Engineer: The binder covers a stretch of Clp protease made of a short strand, a loop and one face of a helix.

The target sequence is MLHTIHFLCPVNTATVGQLQNHCLTALSQGATELNIHISSQGGETAAGFTAYNFLKSLPVTVRTHNISNVESIANIVFLAGSERFANPLSRFLLHPLLWGFASPAADHARLREYGKCLDNDLDRFVETFNIDIGTHIRWASLIADSTILDANKALEHGIINSIKTARLASNQANWWVV

The starting minibinder is RLRITMEADNMTERQREVYRRLQRILRDWQRDNGPDSPQLSLETLRQIVNIIDRDSDDDDFEVYIEYD

Backbone model:
Amino acid sequence: MLHTIHFLCPVNTATVGQLQNHCLTALSQGATELNIHISSQGGETAAGFTAYNFLKSLPVTVRTHNISNVESIANIVFLAGSERFANPLSRFLLHPLLWGFASPAADHARLREYGKCLDNDLDRFVETFNIDIGTHIRWASLIADSTILDANKALEHGIINSIKTARLASNQANWWVV
Amino acid sequence: RLRITMEADNMTERQREVYRRLQRILRDWQRDNGPDSPQLSLETLRQIVNIIDRDSDDDDFEVYIEYD
């Protein structure tokens, strides 16, 4: 029994919490397959890896489908799918990692710490691509270059298994992350 | 906006040069990404940290990044 979860939102604690809730509720209702339809500009690295690891832990087939735009850490969530698809006019965006600053002021020790955190985040980002896709692409270079990949390039690079227009069945269950 | 501030008693010419380099890096970032952004890229943050690490062995020389 197929359930579809629609993820059109940033990646953060609240939206990942809703995703987790929907997945578990769908399983409790007898779902044997989950489709995650994703369009997201990304957001928080910790939330993204939480979603990735959660989806990988599920005892059912999880498919991820790029509906429009998968950007930044949303690529990590997308890679959790054991089968991965994209609509023909969708895109993937890999861009340099960012650190957001807030109060209080960041002194030298904090700046060093933030650099180490972002270096580690980049390493984990790249390693996830290496594990789930392969090392034939220098993923760090694509990230550094702010690379846009259309569906054909995503297929060529191994990010997706095939290009497909998403179809909804009249009798499937649907969940929305808002 | 992001700001770089430096606290030093009687800044040396070397410290002034470090401050000017950091200010230039931040200005270039803000020109390309918006003056009100609270964010820095990993590459920009590395540049800033490397400059500070190389030149800030002096306990009287403190550099901060602030967002207000």

How do they meet?

Analyst: The binder's second strand pairs with the target's strand at W99, and its third runs along the loop at A106. Its second helix lies against the target helix from H108 to D119. Residues numbered 97 and above are always the target's. Every structure and outcome here is an in silico prediction, with nothing measured.

Engineer: What do the substitutions P38N and L42Q do?

Analyst: They make a better predicted binder, which becomes the working design. In the binder's loop, N38 keeps proline's backbone hydrogen bond to target F101 and adds a side-chain bond to that backbone. In the second helix, Q42 still bonds to the L97 backbone and touches L118, but now reaches L122 and hydrogen-bonds to D119, which leucine only rested against. Both amides plausibly satisfy polar partners, though their contributions can't be separated.

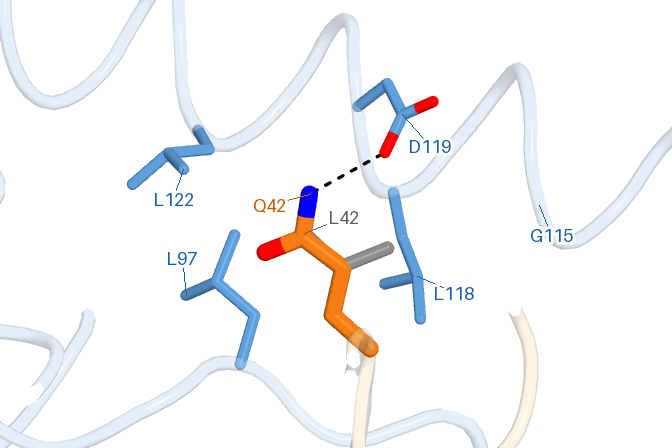
L42Q near target L97, L118, D119 and L122, with the old side chain gray, the new one orange and target residues blue. Dashes in these pictures mark polar contacts in a single prediction; the description keeps to bonds found in a majority of the models.

Engineer: And Q23E with L40I and I65V?

Analyst: This candidate is a better predicted binder, and all three substitutions carry forward. E23, in the first helix, has no steady target contact. I40 and V65 preserve their strands' backbone bonds to W99 and A106, both still touch F101, and V65 still meets L111. The contacts hardly explain the gain, although beta-branched side chains generally suit strands.

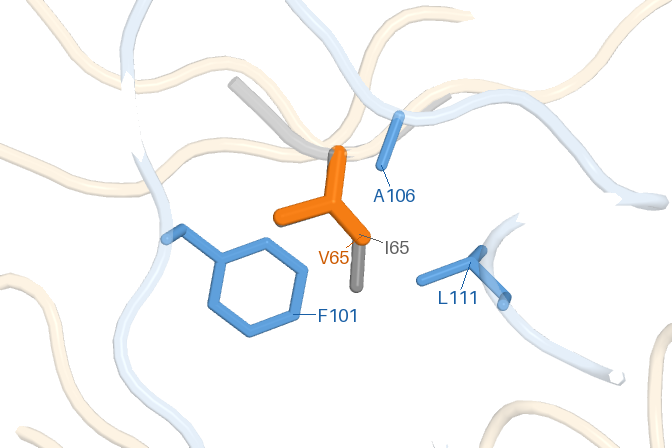
I65V beside target F101, A106 and L111.

Engineer: What about I48Y and D53E, both in the second helix?

Analyst: The result is a much poorer predicted binder, with no reliable placement on the target. I48 only grazed L111, while D53 hydrogen-bonded to H108 and formed a salt bridge with R112. A bulky ring or a longer acid might disturb that fit, but this is inference.

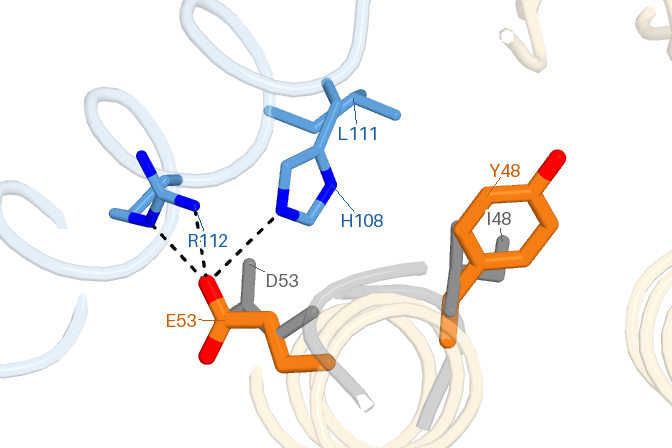
D53E and I48Y with target H108, L111 and R112.

Engineer: How do N38I and E66P fare?

Analyst: They give a far poorer predicted binder. I38 cannot make asparagine's side-chain bond to F101. In the third strand, P66 loses glutamate's contact with A105, and binder V63 takes over V65's contacts with A106 and L111. That suggests the strand slips, perhaps because proline lacks the backbone NH used in strand pairing.

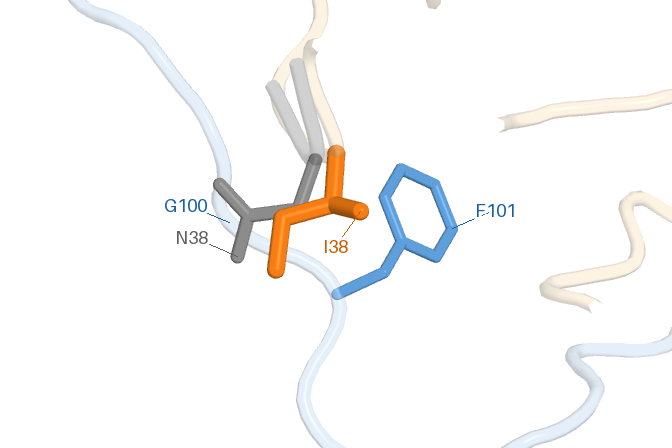
N38I next to target G100 and F101.

Engineer: Suppose the strands take Q39N, Y64L and Y67W.

Analyst: That is a much poorer predicted binder. Q39 lay along target L98, W99 and G100, whereas the shorter asparagine reaches only L98. L64 keeps D107 but loses A105. W67 retains a backbone bond to P104 while giving up tyrosine's contacts with F101 and S103. The interface thins at all three sites.

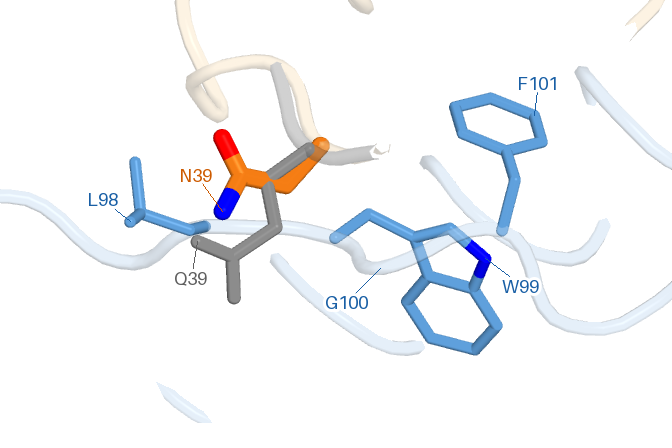
Q39N alongside target L98, W99, G100 and F101.

Engineer: What happens with I40L, D53E and Y67E?

Analyst: Predicted binding is far poorer. L40 restores the starting residue and makes the same contacts as isoleucine. E53 keeps the salt bridge to R112 but no longer hydrogen-bonds to H108. E67 merely brushes the loop where tyrosine's ring met F101. I suspect those two losses, since a longer acid changes the bonding geometry and a charged group is a poor partner for phenylalanine.

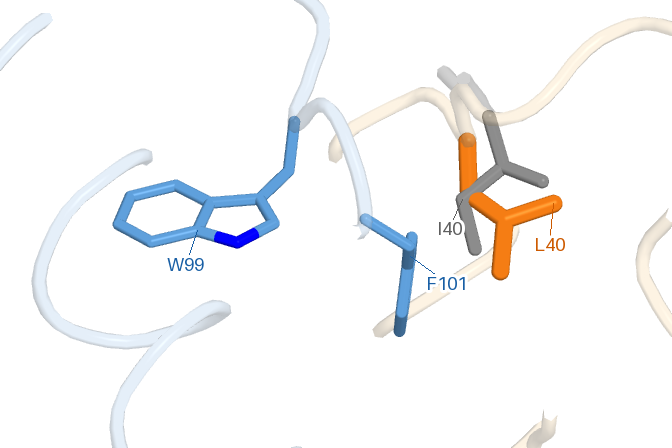
I40L against target W99 and F101.

Engineer: And I40F, L45T and V49Y together?

Analyst: This is a far poorer predicted binder, and its position on the target is uncertain. I40 touched F101, L45 sat against L111, Y114 and G115, and V49 met L111 and R112. Aromatic rings may crowd this largely hydrophobic centre, while the small, polar threonine may underfill it.

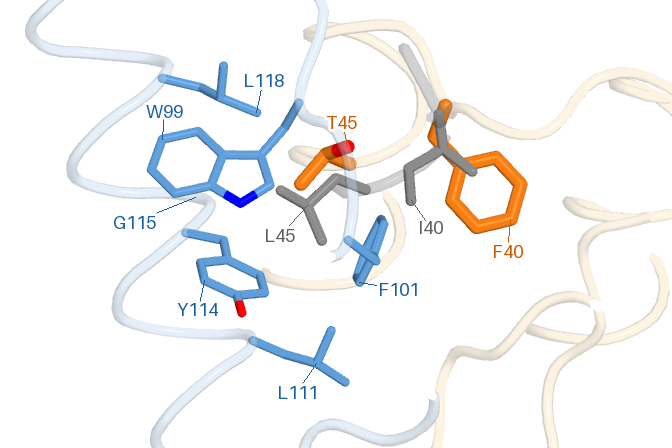
L45T and I40F among target W99, F101, L111, Y114, G115 and L118.

Engineer: What comes of N38L with V49W?

Analyst: A much poorer predicted binder, with no dependable docking. Leucine cannot supply N38's side-chain bond to F101, and tryptophan may be too large for valine's place against L111 and R112. Either could be responsible.

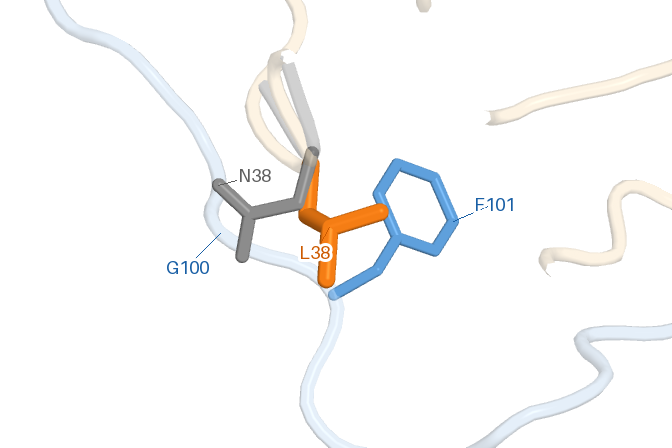
N38L near target G100 and F101.

Engineer: How about D53T and Y67M?

Analyst: The candidate is a far poorer predicted binder. T53 hydrogen-bonds to R112, but being neutral it loses the salt bridge, and the H108 bond goes too. M67 only skims S103, without tyrosine's F101 contact or backbone bonds to the loop. Both attachment points appear loosened.

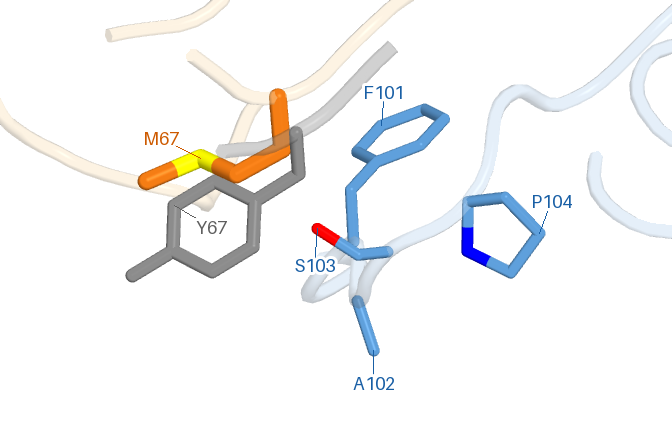
Y67M by the target loop residues F101, A102, S103 and P104.

Engineer: What do I48R and E66D give?

Analyst: They give a much poorer predicted binder that cannot be placed with confidence. I48 was at the fringe of L111, and E66 touched A105. Arginine brings positive charge toward a helix bearing R112, and aspartate is less suited to strands, but the old contacts are too slight to settle the cause.

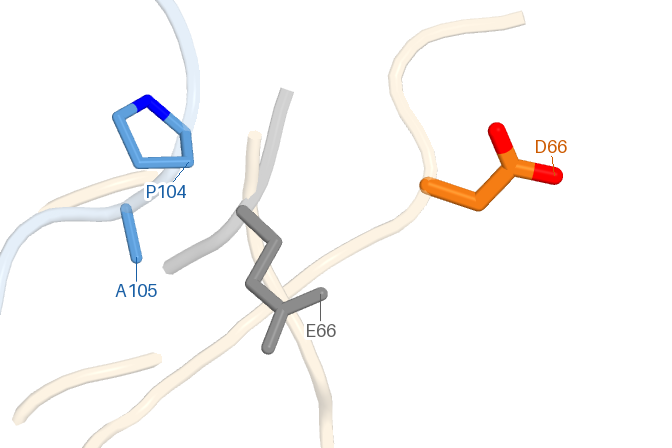
E66D near target P104 and A105, with the variant laid onto the earlier design's pose.

Engineer: And S41V, I52M and D68Q?

Analyst: Together they make a far poorer predicted binder, with no trustworthy bound arrangement. S41, in the second strand, grazed L97 and L98, I52 rested on H108, and the terminal D68 had no steady partner. These contacts don't account for so large a drop.

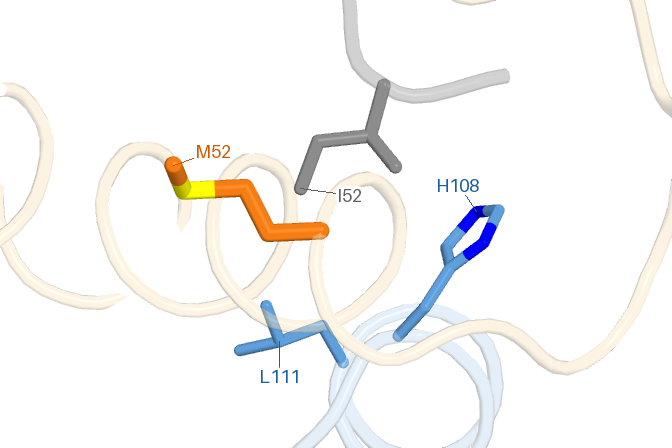
I52M near target H108 and L111, with the variant laid onto the earlier design's pose.

Engineer: What about D32R and I52L?

Analyst: This is a better predicted binder, and it becomes the working design. Position 32, in the first helix, has no steady target contact with either charge. L52 rests on H108 as isoleucine did, and binder Y64 gains contact with A106. Leucine generally suits helices better, which may help, but neither substitution is tested alone.

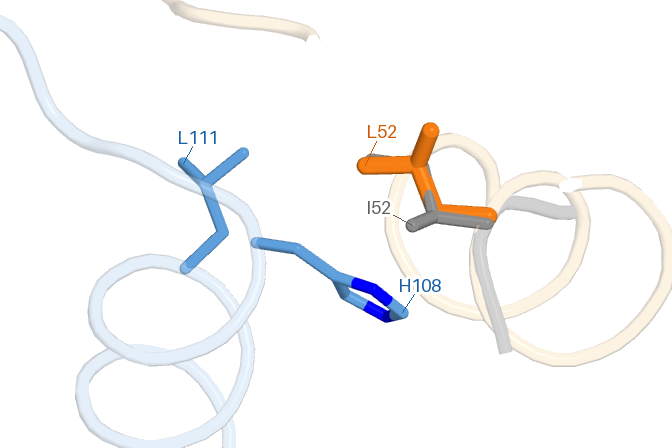
I52L beside target H108 and L111.

Engineer: How do Q39N, I40T and D53Q compare?

Analyst: They yield a much poorer predicted binder with no convincing placement. The substitutions shorten the side chain along L98 to G100, put a hydroxyl where isoleucine met F101, and remove the charge that paired with R112. Any of these might undermine the interface.

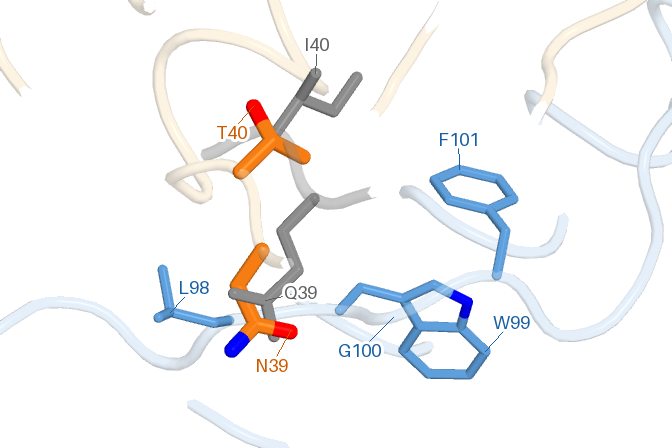
I40T and Q39N along target L98, W99, G100 and F101.

Engineer: And L52R with Y67W?

Analyst: Predicted binding is far poorer. R52 still touches H108. W67 keeps the F101 contact and adds A102 and a backbone bond to P104, yet binder Y64 loses A105 and A106. The larger ring may shift the strand, or arginine may sit badly near target R112.

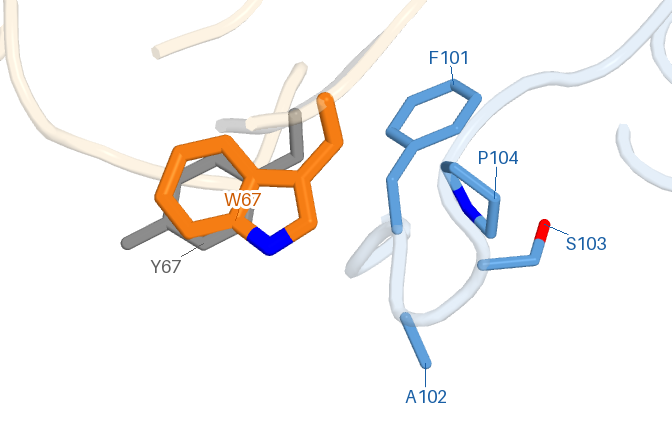
Y67W against target F101, A102, S103 and P104.

Engineer: What do S41A, L45Y and V65A do?

Analyst: They produce a much poorer predicted binder whose docking is unresolved. S41 had only glancing contacts. Tyrosine may overfill L45's place against L111, Y114 and G115, while alanine probably leaves a gap where V65 met F101 and L111.

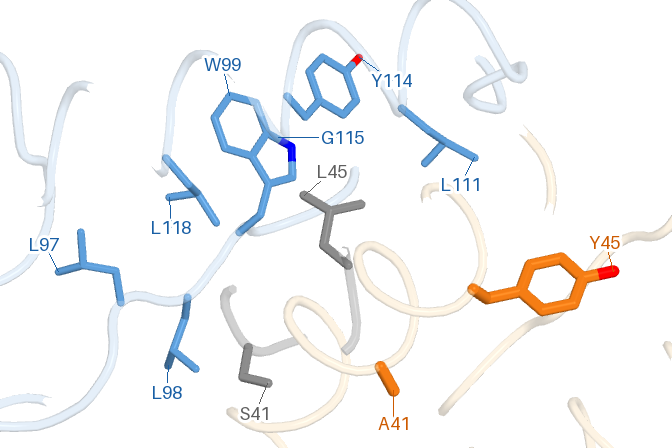
L45Y and S41A near target L97, L98, W99, L111, Y114, G115 and L118, with the variant laid onto the earlier design's pose.

Engineer: Which design comes out best overall?

Analyst: The one carrying Q23E, D32R, P38N, L40I, L42Q, I52L and I65V. It is a far better predicted binder than the start, with a confidently modelled interface.

Its sequence is RLRITMEADNMTERQREVYRRLERILRDWQRRNGPDSNQISQETLRQIVNILDRDSDDDDFEVYVEYD

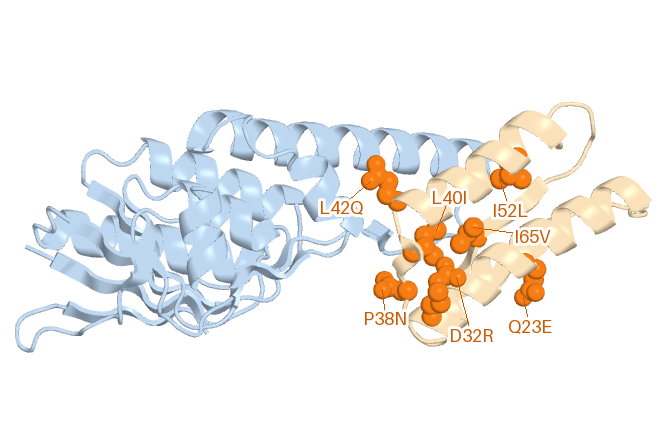
The whole final complex, with the target pale blue, the binder pale orange and side chains that differ from the start as orange spheres.

Engineer: So what does this target want from a binder?

Analyst: The predictions favor backbone pairing with target L97, W99, F101 and A106, supported by moderately sized aliphatic side chains. Binder I40 and V65 meet F101, L45 and V49 cover L111, and L52 rests on H108. Around these, they favor well-matched polar groups: N38 for the F101 backbone, Q42 and R46 for D119, and D53 for H108 and R112. Q39 along the target strand, and Y64 and Y67 along its loop, complete the surface.

They disfavor candidates with aromatics at 40, 45, 48 or 49, small residues at 45 or 65, arginine at 48 or 52, proline in the third strand, or replacements for N38, Q39, D53 or Y67. Since the substitutions always come in groups, each preference at a single position remains an inference.